Scientist: The target is a bacterial DUF2188 domain-containing protein: MARTIYRVLPEGGDWKVTRSGTRLAGYARKDDAIDYGRRSALADQPSQLVISRADGTFETEYTYGNDPYPPPG

The starting antibody Fv, numbered sequentially along each chain, is: VH: QVQLVQSGAEVKKPGASVKVSCKASGYTFTNYLIHWVRQAPGQGLEWVGWIYPKEGVPEYAQKFRGRVTMTRDTSISTAYMELSRLRSDDTAVYYCARMGDGAFINALDYWGRGTLVTVSS VL: QAVLTQPPSVSGAPGQRVTISCTGSSSNIGAGNDVHWYQQLPGTAPKLLIYGNSNRLSGVPDRFSGSKSGTSASLAITGLQAEDEADYYCQSYDISLIGTVFGGGTQLTVL

Co-folded model of the target and the binder:
């Protein structure tokens, strides 16, 4: 199963969060964008949160959720 | 086997607070979101919020922001929901439910039996 | 006020087929998010029935099936039995709420 990709990206001196390429929210502070992205990715598993530097290059990523198998029980 | 055991029924007056507990067993508590869902008498299911027990991070439905606090104690595998400034329309059964992993993303695969909270004038 | 819209009730005779619709919006089902279905028998907690649009939980009879298209989903029950009489809820993820949304519930009556 493909993971839903959340990105924290620079946006004209501010920061945006996207989901599968669609802009969800904008923030003045990077920490606020990361917090929003993390909460969104946690709630929307399986997912990945990819964080960019201010110049748009890759900084780090987090992966949430395990392999997609049938339900327990 | 996965089990969520909730605290007993509560009777409260308007303006009070209530704290409902949800003790998890049979799985790794910190790995799964716990959702809180309520159901007023004769009504449908209403999402209240979730908590991620590993980090203690909650998210609340807009309707409850400012009145609800979700916490957990990882040492006893227990999640809590506290609702303040109670009013009569908060009368409901409050459920905790686990969000599944992998293929069950956003599915609530195991539920507690519910905690009836009655708010009477 | 439910974010997902379901008919309040449906009915059918034993052996018949019924469907329960679930209509959402672009922030939930229309965003490509899965739909899950729950059965709630009187006096009990809801129980997961169908997950990921169409997958039956272990132990759920194959006369229950789910589907999703566009902004809507459907639960179909064939070969109706008296034991199917219950309330049914759909559920999906909503991007704008960063959380779960439910349908208003459908009361199934077996005549």
């Amino acid at each position: 199963m493909a993971r839903t990709i959340y990105r924290v990206l620079p946006e004209g001196g501010d920061w945006k969060v996207t989901r599968s390429g669609t802009r969800l929210a904008g923030y003045a502070r990077k920490d606020d964008a990361i917090d929003y992205g993390r909460r969104s990715a946690l709630a929307d598993q399986p997912s990945q949160l990819v964080i960019s530097r201010a110049d748009g290059t890759f900084e780090t990523e987090y992966t949430y959720g395990n392999d997609p198998y049938p339900p327990p029980g | 086997q996965v089990q969520l055991v909730q605290s007993g029924a509560e009777v409260k007056k308007p303006g009070a607070s209530v704290k409902v507990s949800c003790k998890a067993s049979g799985y790794t508590f910190t790995n799964y979101l716990i959702h809180w869902v309520r159901q007023a008498p004769g009504q449908g299911l209403e999402w209240v919020g979730w908590i991620y027990p590993k980090e203690g991070v909650p998210e609340y439905a807009q309707k409850f922001r400012g009145r609800v606090t979700m916490t957990r104690d990882t040492s006893i595998s227990t999640a809590y929901m506290e609702l303040s400034r109670l009013r009569s329309d908060d009368t409901a059964v409050y459920y905790c439910a686990r969000m599944g992993d992998g293929a069950f993303i956003n599915a609530l695969d195991y539920w507690g039996r519910g905690t009836l909270v009655t708010v009477s004038s | 006020q439910a974010v997902l819209t379901q008919p309040p009730s449906v009915s059918g005779a034993p052996g018949q087929r019924v469907t329960i619709s679930c209509t959402g919006s672009s922030s939930n089902i229309g965003a490509g998010n899965d739909v899950h279905w729950y059965q709630q028998l009187p006096g009990t907690a809801p129980k997961l029935l169908i997950y990921g649009n169409s997958n039956r939980l272990s132990g759920v009879p194959d006369r229950f099936s789910g589907s999703k298209s566009g902004t809507s989903a459907s639960l179909a029950i064939t070969g109706l039995q008296a034991e199917d009489e219950a309330d049914y809820y759909c559920q999906s993820y909503d991007i704008s709420l960063i959380g779960t949304v439910f349908g208003g519930g459908t009361q199934l009556t077996v005549l």

Colleague: All the structures and outcomes we discuss are a model's predictions, plausible but unverified by measurement.

Scientist: Does heavy D101N, in CDR-H3, improve predicted binding to the target?

Colleague: No, it's roughly neutral. The aspartate rests against target N66 and hydrogen-bonds with it, including to its backbone. The asparagine makes a backbone-to-backbone hydrogen bond there and leans on target G65, while heavy I105 loses contact with target P46. These changes seem to balance, and the starting design remains the parent.

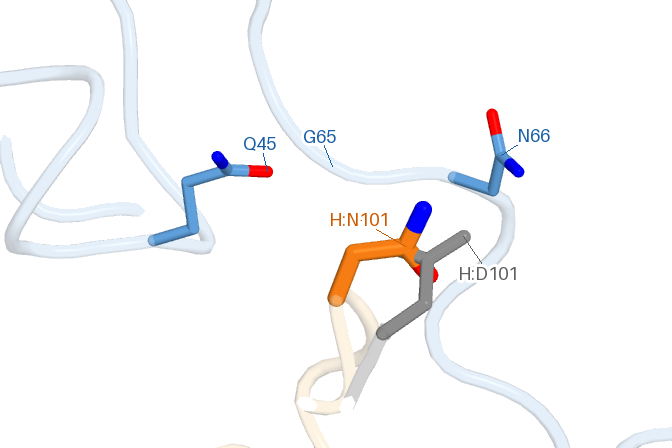
Heavy D101N beside target Q45, G65 and N66, with the old side chain gray, the new one orange and target residues blue. These views use one predicted model apiece and draw its polar contacts as dashes; the text follows the consensus of the predictions, so the two can differ.

Scientist: Does modelled binding survive light I98L, in CDR-L3, intact?

Colleague: No, it weakens. The isoleucine sits against Y36 on a target helix, and the mutant has no reliable placement on the target. Leucine is just as large and hydrophobic but branches farther out, so shape probably matters here.

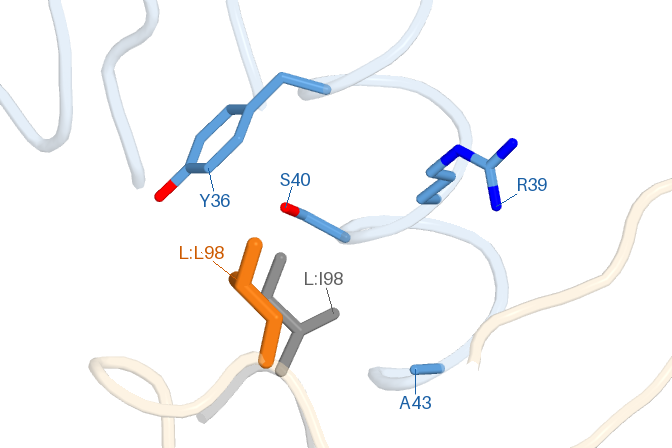
Light I98L with target Y36, R39, S40 and A43.

Scientist: Would the heavy Y110I mutant, altered in CDR-H3, be expected to outcompete the parent for the target?

Colleague: Plausibly not; they look evenly matched. Neither tyrosine nor isoleucine holds a lasting target contact. Heavy V57 stops packing against target R38, and heavy D101 against target N66, apparently at little cost.

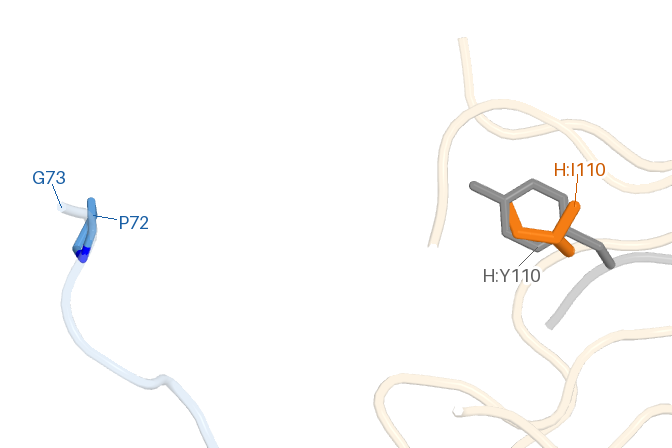
Heavy Y110I with target P72 and G73.

Scientist: Does heavy Y110H improve predicted binding?

Colleague: No, it's about neutral too. Histidine likewise finds no consistent partner, and heavy V57 again leaves target R38. The position appears to tolerate quite different side chains, and the parent keeps its tyrosine.

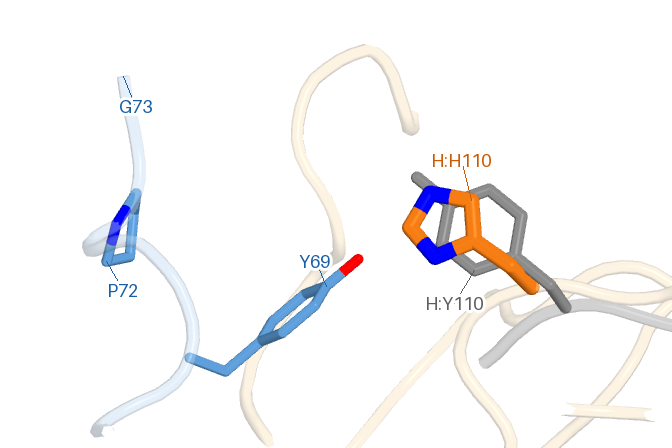
Heavy Y110H with target Y69, P72 and G73.

Scientist: Does computed binding come through heavy L33N, in CDR-H1, intact?

Colleague: No, it weakens. The leucine only grazes target L42, A43 and Q45, yet with asparagine the binding arrangement becomes uncertain. My inference is that a polar amide is a poor neighbour for this partly hydrophobic patch.

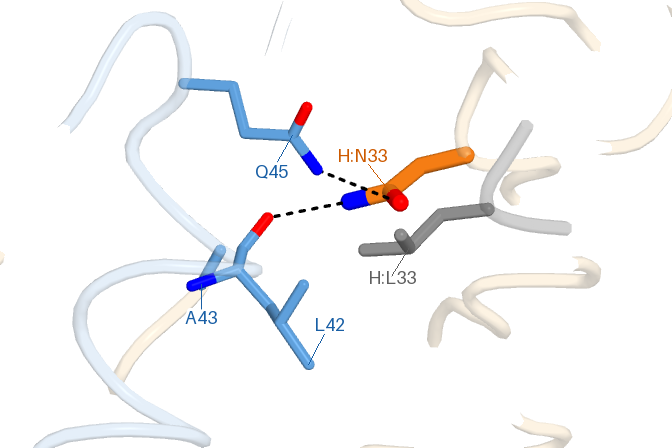
Heavy L33N with target L42, A43 and Q45.

Scientist: Would the light I98F mutant outcompete the parent in the predictions?

Colleague: No, plausibly it would lose by a wide margin. Where isoleucine fits against target Y36, phenylalanine yields no dependable complex. Aromatic rings can stack, but this one may be too bulky. Together with the leucine result, that suggests hydrophobicity alone is not enough.

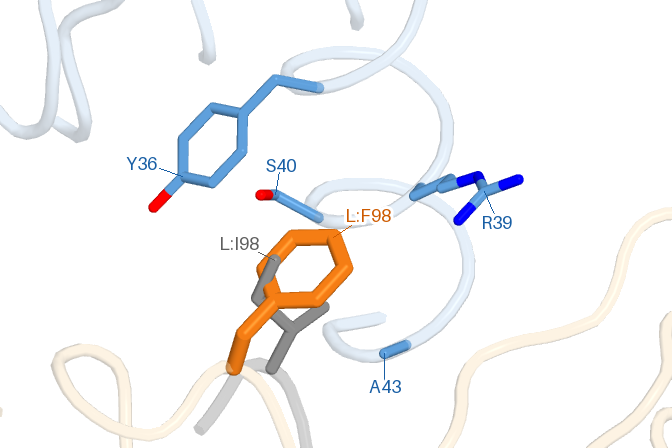
Light I98F with target Y36, R39, S40 and A43.

Scientist: Does light A31T, in CDR-L1, improve modelled binding?

Colleague: No, it makes it worse. The alanine just brushes target R19, and the mutant cannot be placed with confidence. Threonine's larger, branched side chain might crowd the loop, though such a faint contact doesn't establish the cause.

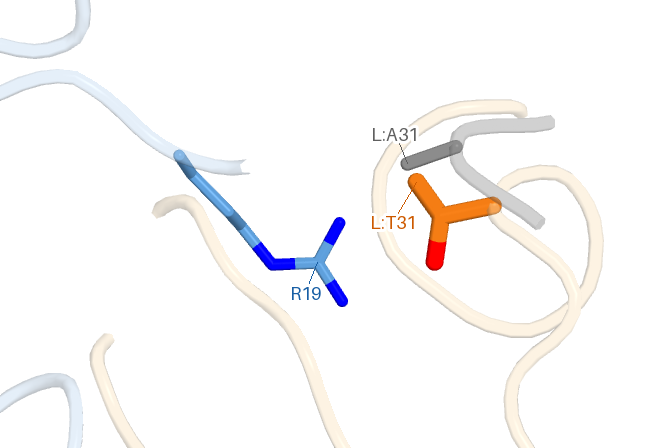
Light A31T with target R19.

Scientist: Is binding predicted to survive heavy N106L, in CDR-H3, intact?

Colleague: No, it weakens sharply. The asparagine lightly touches target A43 and D44, while leucine leaves the docking unresolved. A compact polar group may suit the neighbourhood of that aspartate better than a hydrophobic one, or may help shape the antibody loop.

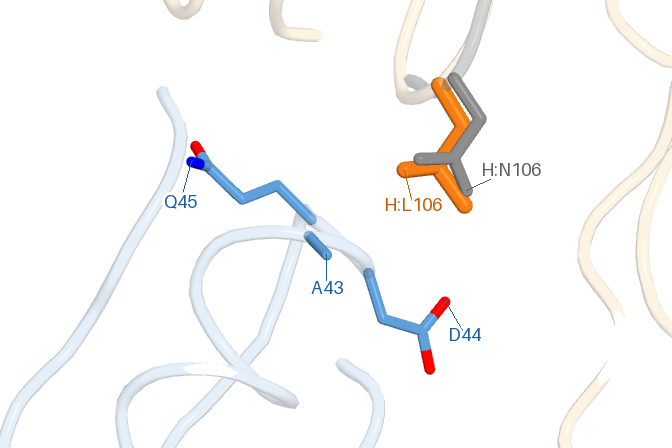
Heavy N106L, laid onto the parent's pose, with target A43, D44 and Q45.

Scientist: Would light I95D, in CDR-L3, be expected to outcompete the parent?

Colleague: No, plausibly it would lose badly. The isoleucine lies against R19 and L24 in the target's strands, and the mutant has no convincing bound structure. Aspartate could in principle pair with arginine, but arginine also has a hydrocarbon stem, and nonpolar packing seems more valuable here.

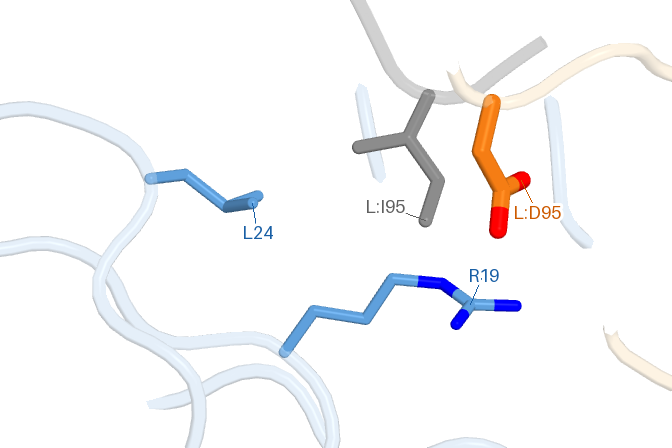
Light I95D with target R19 and L24.

Scientist: Does heavy D109G, in CDR-H3, improve predicted binding?

Colleague: Yes, greatly, and this mutant becomes the parent. Neither aspartate nor glycine steadily contacts the target. Elsewhere, heavy I105 gains packing against target G65, while heavy V57 loses its packing against target R38 and heavy D101 against target N66. Those contacts don't explain so large a gain. Removing a charge or freeing the backbone may let the loop settle differently.

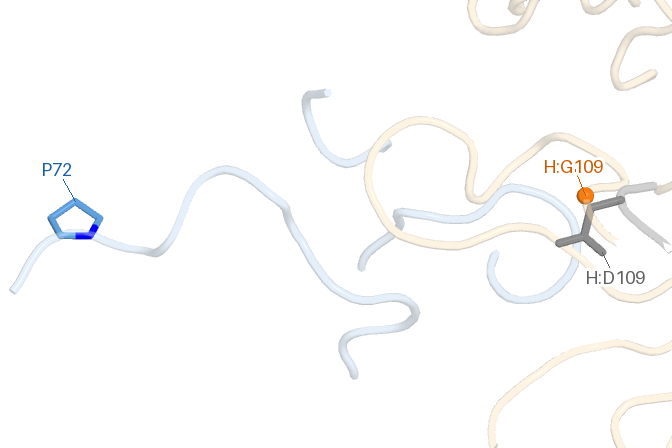
Heavy D109G with target P72.

Scientist: Does this parent's modelled binding survive light N33E, in CDR-L1, intact?

Colleague: No, it weakens severely. The asparagine hydrogen-bonds to target R19. Glutamate makes a salt bridge there, but also brings its negative charge close to target D44. The antibody shifts on the target, and light I95 comes away from target L24. Repulsion and displacement probably outweigh the salt bridge, so a charge has to be judged against all its neighbours.

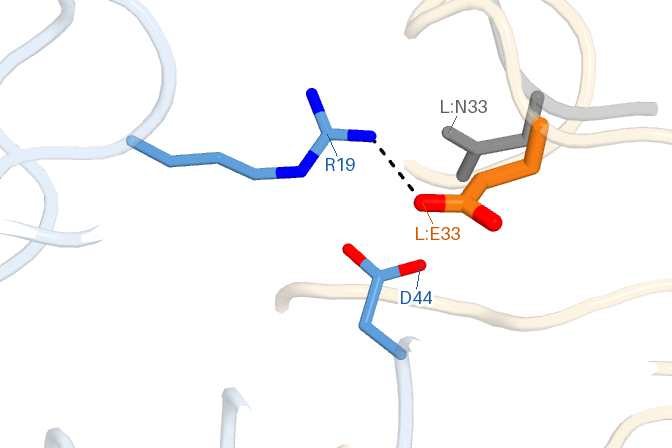
Light N33E with target R19 and D44.

Scientist: Would heavy Y52M, in CDR-H2, be predicted to outcompete the parent?

Colleague: No, plausibly it would lose heavily. The tyrosine rests against L42 on the target helix, and with methionine no trustworthy arrangement emerges. Methionine is hydrophobic, but its flexible chain may be a poor replacement for a broad, rigid ring.

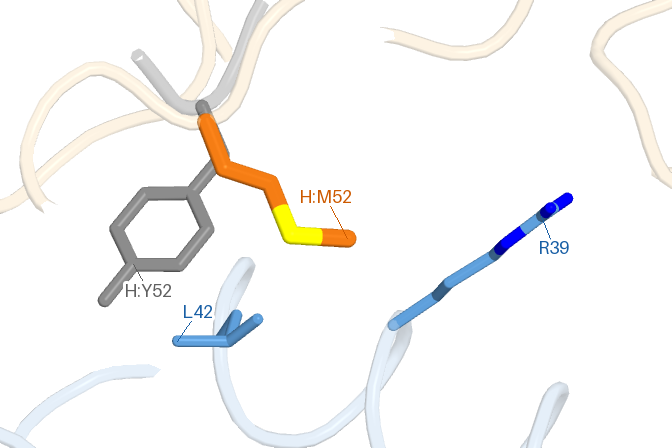
Heavy Y52M with target R39 and L42.

Scientist: Does heavy Y52T improve computed binding?

Colleague: No, it makes it much worse. This mutant's position on the target is also uncertain. Threonine retains a hydroxyl but is probably too short to cover target L42 as the ring does.

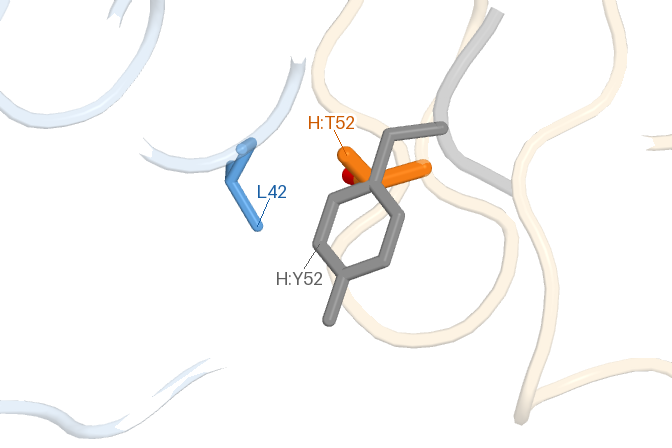
Heavy Y52T with target L42.

Scientist: Is binding expected to survive heavy Y52R intact?

Colleague: No, it drops steeply, again without a reliable complex. Arginine has the reach, but would put a charge near hydrophobic target L42. All three replacements lack the aromatic ring, which is the simplest shared explanation.

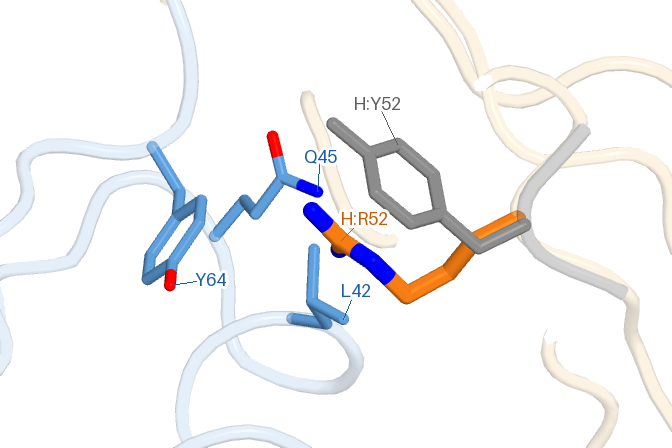
Heavy Y52R, laid onto the parent's pose, with target L42, Q45 and Y64.

Scientist: Would heavy P58T, in CDR-H2, outcompete the parent in the model?

Colleague: Yes, plausibly it would, and the substitution joins heavy D109G in the parent. The proline has no lasting target contact, whereas the threonine forms a backbone hydrogen bond with target R39. Heavy V57 also settles against target L42, and heavy Y32 hydrogen-bonds to target N66. Since the new bond at this position involves backbone, release from proline's constraints may matter more than threonine's hydroxyl.

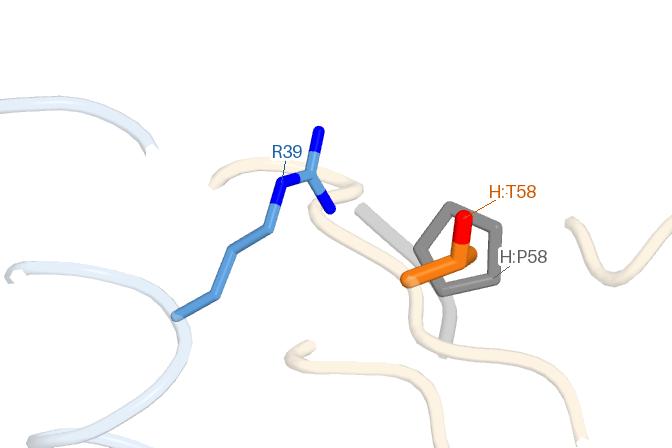
Heavy P58T with target R39.

Scientist: On this parent, does heavy D101N improve predicted binding?

Colleague: No, it's roughly neutral, so the aspartate stays. By now it has no steady target partner, and asparagine only skims target Y69. Heavy Y32 moves its hydrogen bond from target N66 to target D67, which looks like an even trade.

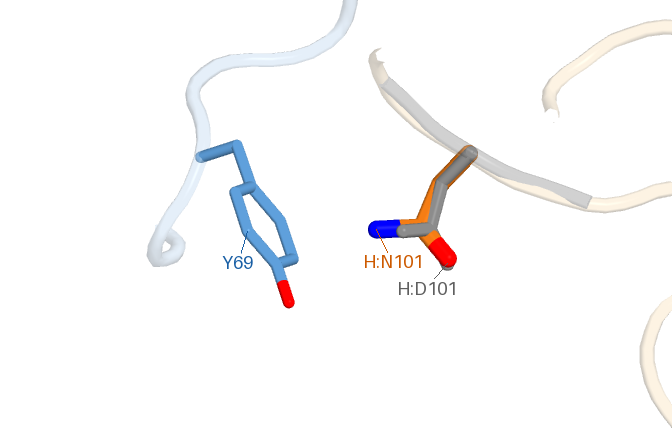
Heavy D101N with target Y69.

Scientist: Does modelled binding survive heavy L33F intact?

Colleague: No, it weakens greatly. Leucine's glancing contacts with target L42, A43 and Q45 give way to an unresolved complex. The ring may not fit, and since asparagine also does worse, the site seems to favor a medium-sized nonpolar side chain.

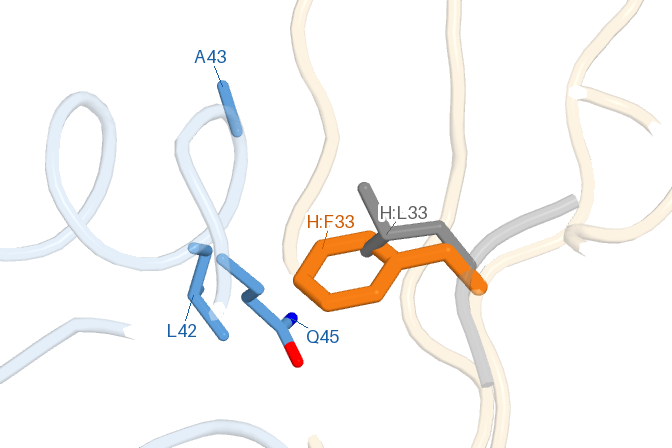
Heavy L33F, laid onto the parent's pose, with target L42, A43 and Q45.

Scientist: Would light Y93L, in CDR-L3, be expected to outcompete the parent?

Colleague: Yes, plausibly it would, and the substitution is kept. Leucine lies against target A43 and D44, as tyrosine does. Backbone hydrogen bonds appear from heavy G102 to target N66 and from light A31 to target R19, while heavy Y32 loses its bond to target N66. The smaller side chain may preserve the packing while letting other loops draw closer.

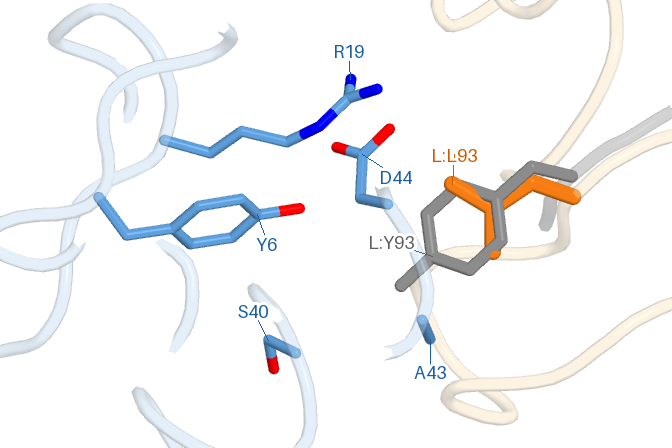
Light Y93L with target Y6, R19, S40, A43 and D44.

Scientist: Which design ranks best overall?

Colleague: The mutant combining heavy D109G, heavy P58T and light Y93L. Its predicted binding is far better than the starting design's, and its interface is modelled with confidence. Its sequence is: VH: QVQLVQSGAEVKKPGASVKVSCKASGYTFTNYLIHWVRQAPGQGLEWVGWIYPKEGVTEYAQKFRGRVTMTRDTSISTAYMELSRLRSDDTAVYYCARMGDGAFINALGYWGRGTLVTVSS VL: QAVLTQPPSVSGAPGQRVTISCTGSSSNIGAGNDVHWYQQLPGTAPKLLIYGNSNRLSGVPDRFSGSKSGTSASLAITGLQAEDEADYYCQSLDISLIGTVFGGGTQLTVL

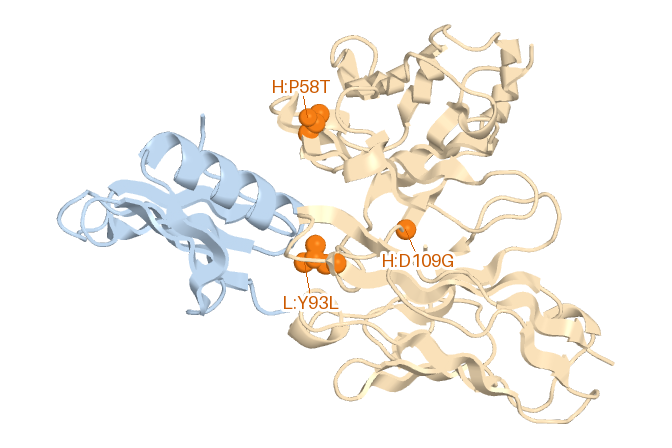
The whole final complex, with the target pale blue, the antibody pale orange and side chains that differ from the start as orange spheres.

Scientist: So what does this target want from a binder?

Colleague: The predictions favor closely fitted nonpolar side chains along its helix. Heavy W50 covers target R39, L42 and A43, with heavy V57 alongside. Target L42 appears to want the ring of heavy Y52, and target Y36 the particular shape of light I98. Acidic heavy E55 and E59 form salt bridges with target R38 and R39 respectively, though no mutant tests them, or heavy W50 and V57.

Beyond the helix, target R19 is met by hydrophobic light I95, neutral polar light N33 and the backbone of small light A31. Leucine is favored over tyrosine at light position 93, beside target A43 and D44. Heavy I105, also untested, spreads across target M1, Q45, P46, G65 and N66. Glycine at heavy position 109 and threonine at heavy position 58 are favored, perhaps for the loop shapes they allow.

The predictions argue against negative charge at light positions 33 and 95, removing the ring at heavy position 52, and reshaping or enlarging light I98. They also favor keeping heavy L33, heavy N106 and light A31, where even a faint contact seems to leave little freedom in size or polarity.